The target was a YdhG-like domain-containing protein from Pseudomonadota, with this sequence: MTPSEKIDALIAGLDDWRGPMMTRVRDTINGADPEIVEDWKWMGSPTWYRDGLIAVGDPHKAKIKITFAQGAKLDDPKGLFNGKDTGATRRSIDIFEGDTLDEAGLADLVRTAIAFNLTALKKNVGKTKSVKS

The starting design was a 65-residue minibinder: SKAEREREKERARQEVEKIFQPQFDAIKEFLEENPGLADIIFGALDALQPQLDAPLGAVDAYFDN

Co-folded model of the target and the binder:
Amino acid sequence: MTPSEKIDALIAGLDDWRGPMMTRVRDTINGADPEIVEDWKWMGSPTWYRDGLIAVGDPHKAKIKITFAQGAKLDDPKGLFNGKDTGATRRSIDIFEGDTLDEAGLADLVRTAIAFNLTALKKNVGKTKSVKS
Amino acid sequence: SKAEREREKERARQEVEKIFQPQFDAIKEFLEENPGLADIIFGALDALQPQLDAPLGAVDAYFDN
């Protein structure tokens, strides 16, 4: 099975509110940029790439967690990141039963992540040996 | 036969996957319990992934020849 087929099967196996919500999340992310590529990692995690990892979409027992690989580095003007992540890079959006998905806000955050990958992420890789004089 | 090789390939892939699936599931459960450790935990998932990919690749190469 392809990564997209594995994501199809994952969503089809969710017999509750997480199924429709994962579909909305997936469609929102993919719709943000036509060059986004879906993948399947860690034996069960949908992932989205454009010039680097953008996000991971994990359905959990009581929530859906969308983890942005560089989330700590992104402008989040609508305050979508509500996860309890405290590290230097990852931030997450936790979606619970009954929540409304801000699709426009999620798409904007995805585009912000892509812009980071295209510029600051590639620039940061090249800056590892920078020395302040 | 070709059909027999494809069944053997699939069985071999499934045996590899059975070894790794519980490990990936356990690490993801640990993330859910410890969201403050996400950077470390995703690092662990990334370290485990190639350990799965290598034997799956070897199975595919063996049976596809």
């Amino acid at each position: 099975m392809t990564p997209s087929e594995k994501i199809d099967a994952l969503i089809a196996g969710l017999d509750d509110w997480r199924g429709p919500m994962m579909t909305r999340v997936r469609d929102t992310i993919n719709g943000a940029d036509p060059e986004i590529v879906e993948d399947w990692k860690w034996m069960g995690s949908p992932t989205w790439y454009r010039d680097g990892l953008i996000a991971v979409g994990d359905p959990h027992k009581a929530k859906i967690k969308i983890t942005f690989a560089q989330g700590a580095k992104l402008d989040d003007p609508k305050g979508l990141f509500n996860g309890k992540d405290t590290g230097a890079t990852r931030r997450s959006i936790d979606i619970f039963e009954g929540d409304t998905l801000d699709e426009a806000g999620l798409a904007d955050l995805v585009r912000t992540a892509i812009a980071f990958n295209l510029t600051a992420l590639k620039k940061n890789v090249g800056k590892t040996k920078s020395v302040k004089s | 036969s070709k059909a027999e090789r494809e069944r053997e390939k699939e069985r071999a892939r499934q045996e590899v996957e059975k070894i790794f699936q519980p490990q990936f599931d356990a690490i993801k459960e640990f993330l859910e319990e410890n969201p403050g450790l996400a950077d470390i935990i995703f690092g662990a998932l990334d370290a485990l992934q190639p350990q799965l990919d290598a034997p799956l690749g070897a199975v595919d190469a063996y049976f596809d020849n």

Every structure and binding outcome here was predicted by computation, not observed in an experiment.

In round one, P35→E/L52→F/V59→I made a stronger predicted binder than the starting design. The binder's loop proline had rested against target K84, whereas glutamate formed salt bridges with target K63 and K65, despite the nearby negative charge of D94. Binder F52 lay against target M43, as leucine had, and position 59 made no lasting contact. The salt bridges were a plausible source of the gain, although the changes came together. This variant became the reference, the best design so far and the basis for further changes.

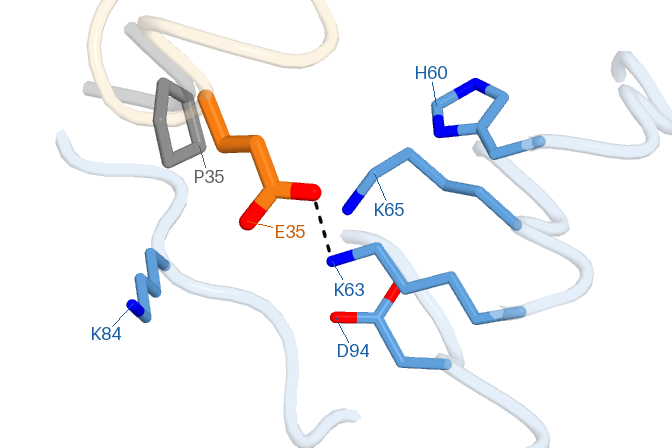
Binder P35→E near target K63, K65, K84 and D94, with the old side chain gray, the new one orange and target residues blue. These views use one predicted model apiece and draw its polar contacts as dashes; the text follows the consensus of the predictions, so the two can differ.

In round two, E32→P/D39→G/D46→S was predicted to be highly detrimental to binding. Binder D39 had paired with target R90 and hydrogen-bonded to the backbone from A88 to R90; glycine, with no side chain, gave up nearly all of that. Serine at binder position 46 lost the hydrogen bond to target W42. Proline still touched target H60, but may have strained the binder's first helix.

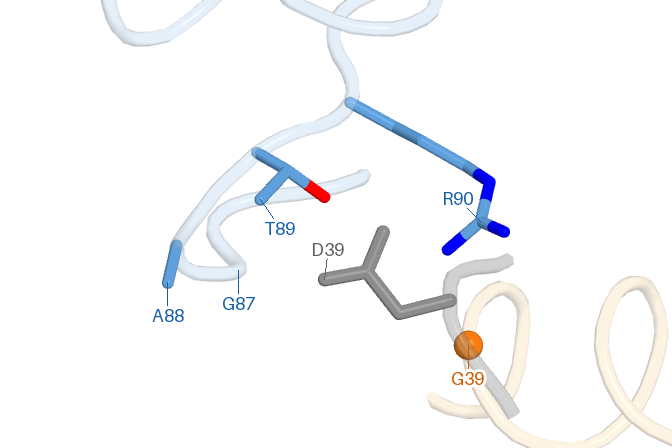
Binder D39→G beside target G87, A88, T89 and R90.

Next, Q21→M/F24→Y/L45→S yielded a binder expected to grip far less firmly than the reference. Binder Q21, F24 and L45 had together covered target W42 and M43, with Q21 also bonding to the M43 backbone. The variant could not be placed reliably, so I can only suggest that losing that bond and adding hydroxyls to a greasy patch were costly.

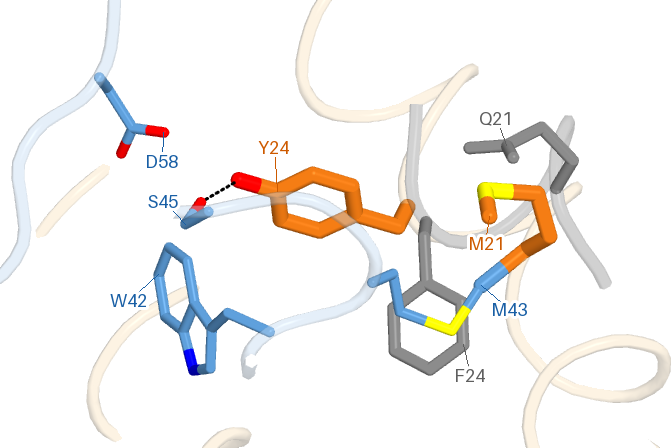
Binder F24→Y and Q21→M with target W42, M43, S45 and D58.

Carrying Q21→I/E35→D/A38→Y, the binder of round four was modelled as weaker than the reference. Isoleucine still touched target M43, but its side chain could not hydrogen-bond to the backbone there. Aspartate kept both lysine salt bridges, and tyrosine added bonds to target K65 and S92. Meanwhile, binder G36 and D39 lost contacts along target T86 to A88, perhaps the price of accommodating the ring.

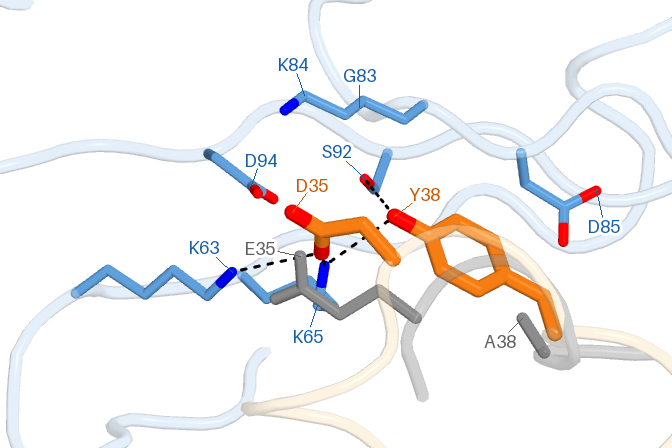
Binder E35→D and A38→Y among target K63, K65, K84, D85 and S92.

Swapping in E17→R/Q49→D/P55→F in round five left a weaker predicted binder. Binder Q49 had hydrogen-bonded to the backbone of target W42, and aspartate traded that bond for a salt bridge with target K41, possibly a poor exchange at a site where water could compete. Arginine stayed against target M43, and binder position 55 had no stable contact before or after.

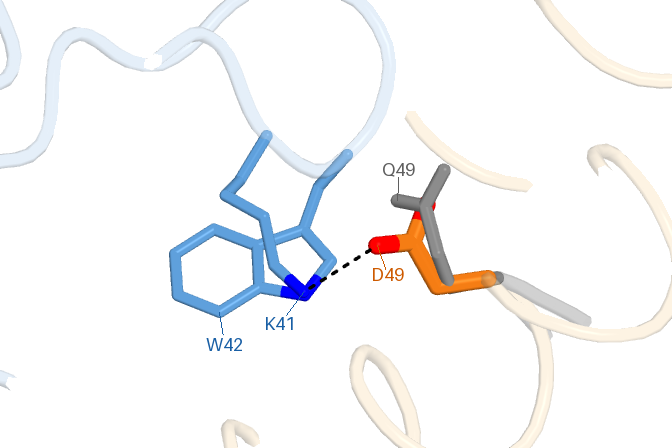
Binder Q49→D next to target K41 and W42.

As a variant of the reference, round six's A38→Q/D39→Q/Q49→Y was computed to be a much weaker binder. No trustworthy arrangement of the complex emerged. Binder A38 had only grazed the target, but the other changes removed the charge facing target R90 and the amide bonded to target W42, and either could have mattered.

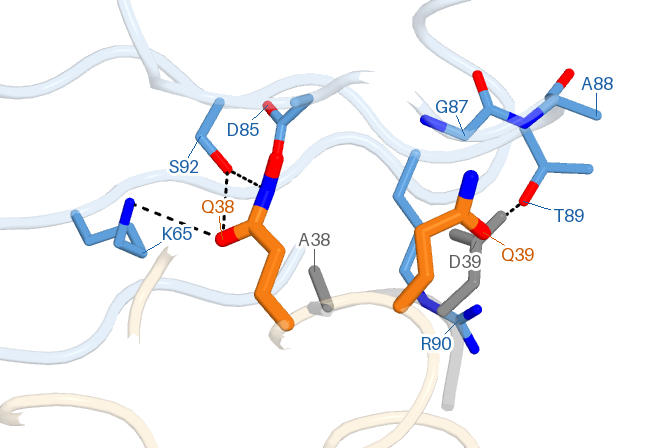
Binder D39→Q and A38→Q near target K65, D85 and the G87 to R90 loop.

In round seven, E10→N/K28→R/Q51→V was predicted to benefit binding. Like lysine, arginine at binder position 28 bonded to target S45 and the W42 backbone, but it leaned on G44 instead of W42. Binder E32 gained a bond to the backbone of target K61, while contacts with target T86 and G87 fell away. Since binder positions 10 and 51 made no lasting contact, arginine, with its broad hydrogen-bonding head, seemed the likeliest contributor. All three changes entered the reference.

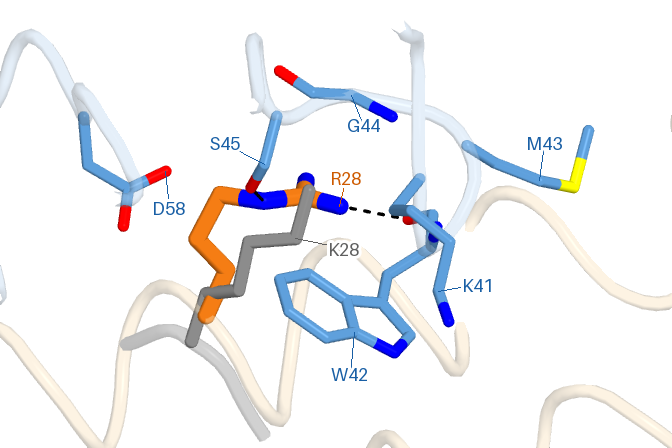
Binder K28→R beside target W42, M43, G44 and S45.

Round eight, L31→K/A38→Q/A58→P, produced a far looser predicted grip. Binder K31 exchanged leucine's contacts with target H60 and K65 for a salt bridge to D58. Binder Q38 reached target K65 and D85, while binder D39 lost bonds to the backbone of target A88 and T89. The proline made no stable target contact, but it sat in the binder's second helix, which it may have disrupted.

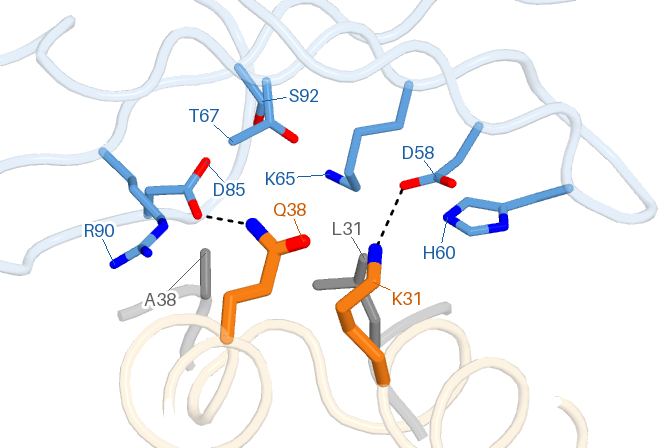
Binder A38→Q and L31→K with target D58, H60, K65 and D85.

With E17→T/R28→H/E32→T in round nine, the design was expected to bind much more weakly than the reference. Histidine kept the bond to the target's W42 backbone but no longer reached G44 or S45. The threonines still touched target M43 and H60, yet binder positions 29 and 32 both let go of target K61. The shorter side chains apparently could not span the same gaps.

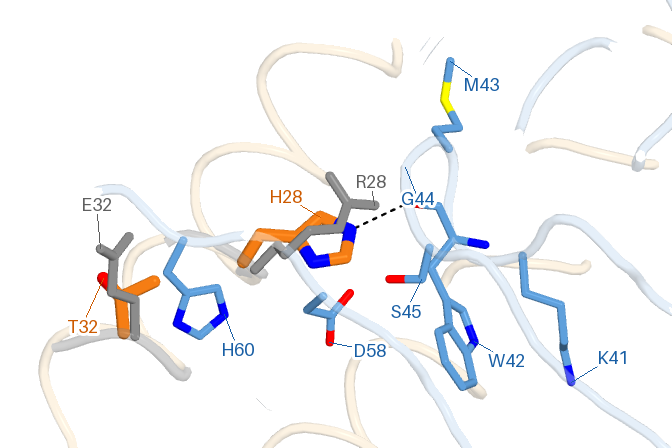
Binder R28→H and E32→T facing target W42, G44, S45 and H60.

Introducing E35→I/L37→T/L45→F in round ten left the binder far weaker in the prediction. Isoleucine could not form the salt bridges to target K63 and K65, and binder position 37 lost its backbone bond to target D85. Phenylalanine still met target W42, but the binder as a whole shifted, consistent with its loop having lost a charged anchor.

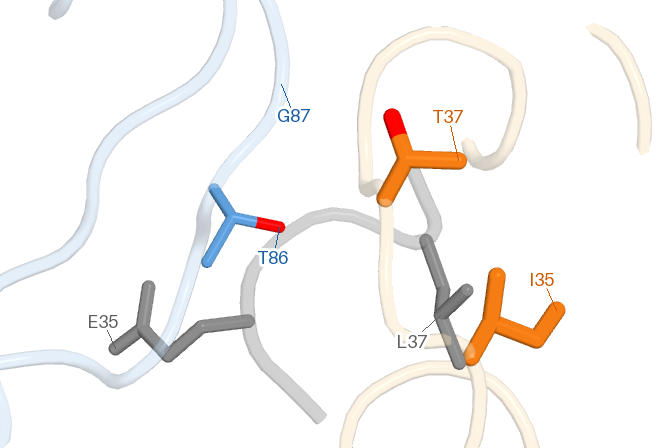
Binder E35→I and L37→T near target T86 and G87, with the old binder laid onto the new pose.

The round eleven variant, E32→H/L45→Y/F52→D, was a much weaker predicted binder than the reference. Its placement was too uncertain to read contacts from. Previously, binder E32 had engaged target H60 and K61, while binder L45 and F52 had covered target W42 and M43. A carboxylate beside that methionine and a bulky phenol beside the tryptophan were plausibly poor matches.

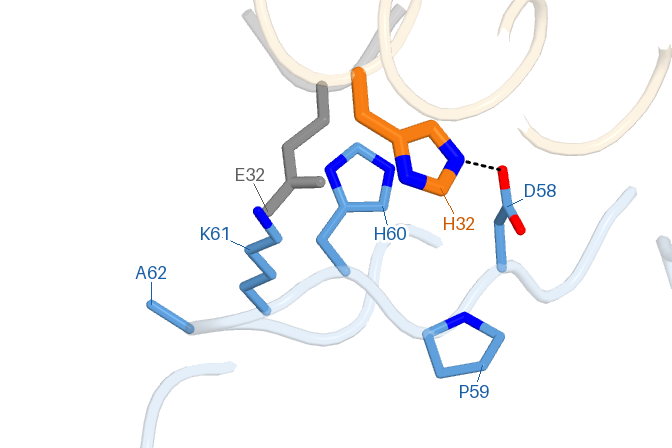
Binder E32→H alongside target D58 through A62.

In round twelve, Q21→A/R28→S/E35→Q was computed to harm binding severely. The changes shortened the side chains that had bonded to the backbone of target M43 and W42, and neutralized the partner of target K63 and K65. No dependable complex was obtained, perhaps because several polar anchors went at once.

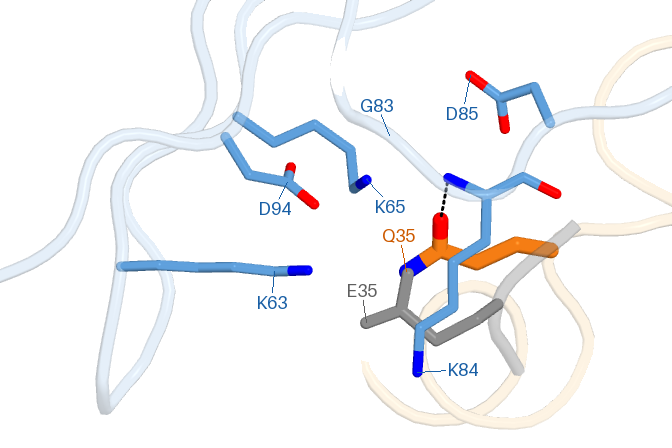
Binder E35→Q among target K63, K65, K84 and D94.

Then E17→Q/L37→I/D46→A gave a binder predicted to hold the target far less firmly. Binder D46 had both paired with target K41 and hydrogen-bonded to W42, whereas alanine merely brushed the tryptophan. Binder positions 37 and 38 also lost their backbone bonds to target D85. Glutamine preserved the contact with target M43, so suspicion fell mainly on the other two changes.

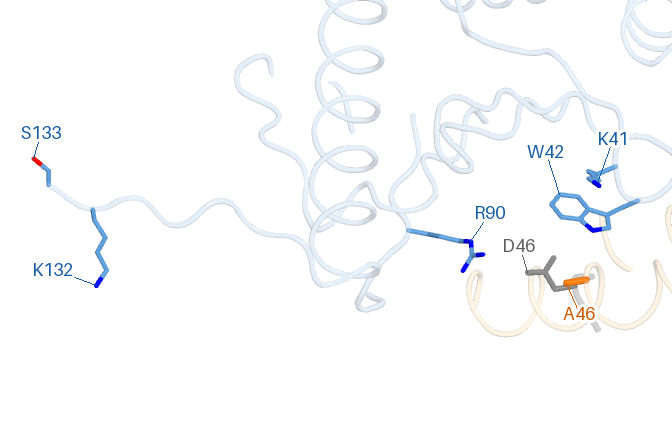
Binder D46→A near target K41, W42 and R90.

Carrying Q21→L/L37→Q/A38→K, the binder of round fourteen was modelled as far weaker than the reference. Leucine touched target M43 without bonding to its backbone, and the bonds to target D85 disappeared. The new lysine bonded to target S92 but placed a positive charge near K65, probably unwelcome on such a basic patch.

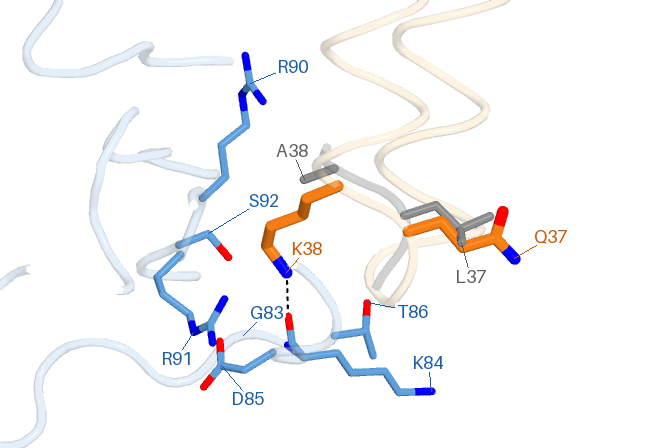
Binder A38→K and L37→Q beside target K84, D85, R90 and S92.

Swapping in E32→D/D39→K/D46→M in round fifteen greatly weakened predicted binding. The binder's D39 and D46 had paired with target R90 and K41; now one charge was reversed and the other removed, while the side chain reaching target K61 was shortened. Lost charge complementarity was a reasonable explanation, though there was no reliable structure to check it against.

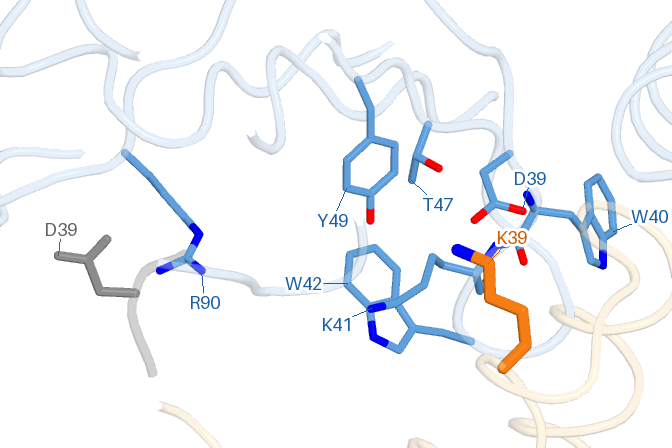
Binder D39→K with target K41, W42 and R90, the variant laid onto the reference's pose.

In round sixteen, F24→K/D39→Q/F42→W made a variant expected to bind far more weakly. Binder F42 had nestled among target W42, V56, T67 and R90, and binder F24 against target W42 and M43. Where the variant would sit was unclear. Tryptophan may have crowded the first site and lysine brought charge into the second, while glutamine could not form a salt bridge with target R90.

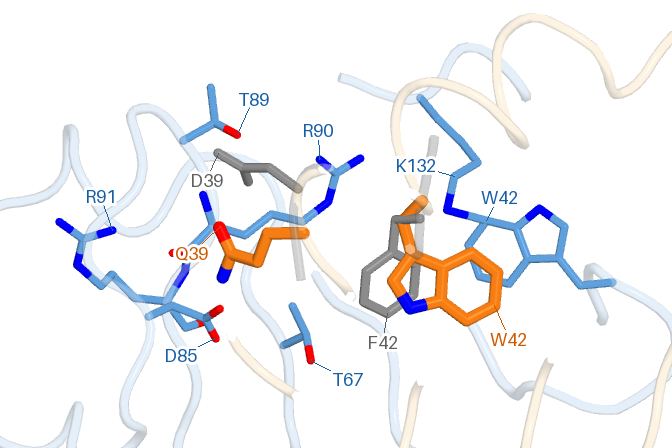
Binder F42→W and D39→Q near target W42, T67, T89 and R90, the variant laid onto the reference's pose.

In round seventeen, Q21→W/F42→Y/Q49→N was predicted to be strongly detrimental. Again the binder had no convincing placement. Both glutamines that had bonded to the backbone of target W42 and M43 were replaced, one by a bulky ring and one by a shorter amide. Tyrosine's hydroxyl might also have fitted poorly near target V56.

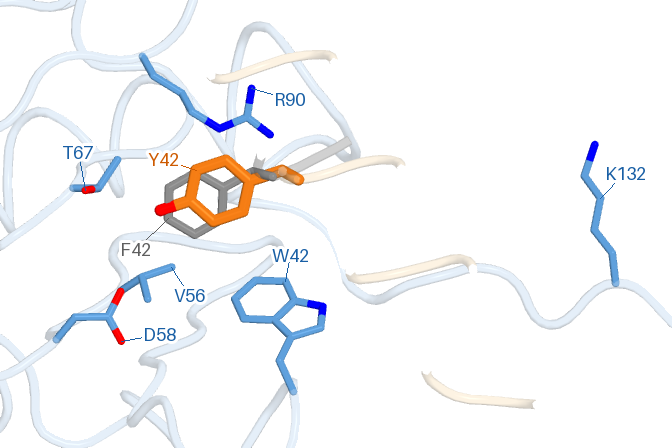
Binder F42→Y among target W42, V56, T67 and R90.

Round eighteen, L31→K/A38→Q/I41→A, yielded a binder predicted to grip more firmly than the reference, and it was kept. Binder K31 formed a salt bridge with target D58, and binder Q38 lay against target K65 while bonding to T67 and D85. These gains apparently outweighed losses that included binder D39's bond to target A88. Binder position 41 made no lasting contact either way.

Round eight had shared the first two changes and fared far worse. The difference therefore lay in omitting the proline, adding the alanine, or both. Neither residue directly engaged the target, which suggested an effect through the binder's own fold.

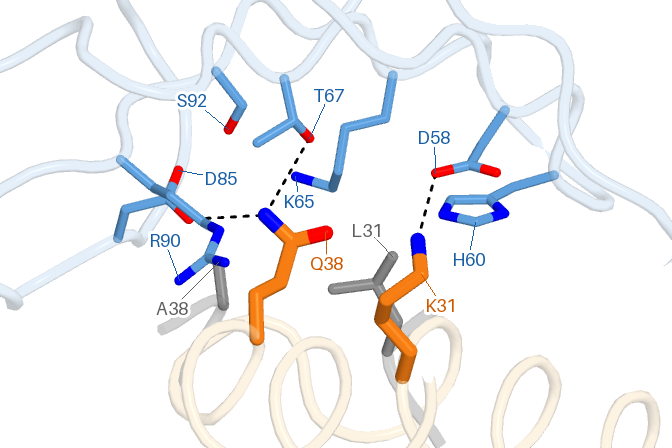
Binder A38→Q and L31→K with target D58, K65, T67 and D85.

That design was the best overall, predicted to bind far better than the start. It carried E10→N/K28→R/L31→K/P35→E/A38→Q/I41→A/Q51→V/L52→F/V59→I, giving this sequence: SKAEREREKNRARQEVEKIFQPQFDAIREFKEENEGLQDIAFGALDALQPVFDAPLGAIDAYFDN

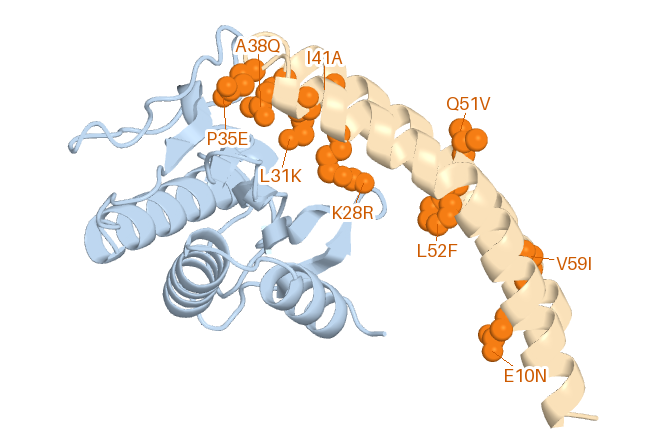
The whole final complex, with the target pale blue, the binder pale orange and side chains that differ from the start as orange spheres.

So what did this target want? The predictions favored a hydrophobic cover over target W42 and M43, supplied by binder F24, F42, L45 and F52. Around it they favored long hydrogen-bonding side chains, binder Q21, R28 and Q49, that could reach the target's backbone. They also favored matched charges: binder E35 facing target K63 and K65, binder D39 facing target R90, binder D46 facing target K41, and binder K31 facing target D58. Binder E32 against target H60 and K61, and a neutral amide at binder position 38 between target T67 and D85, completed the best interface.

Because changes always came in threes, these preferences remained inferences. Still, the predictions went against designs that removed the binder's acidic anchors, shortened its backbone-binding side chains, put charge or extra bulk into the hydrophobic cover, or introduced proline into a helix.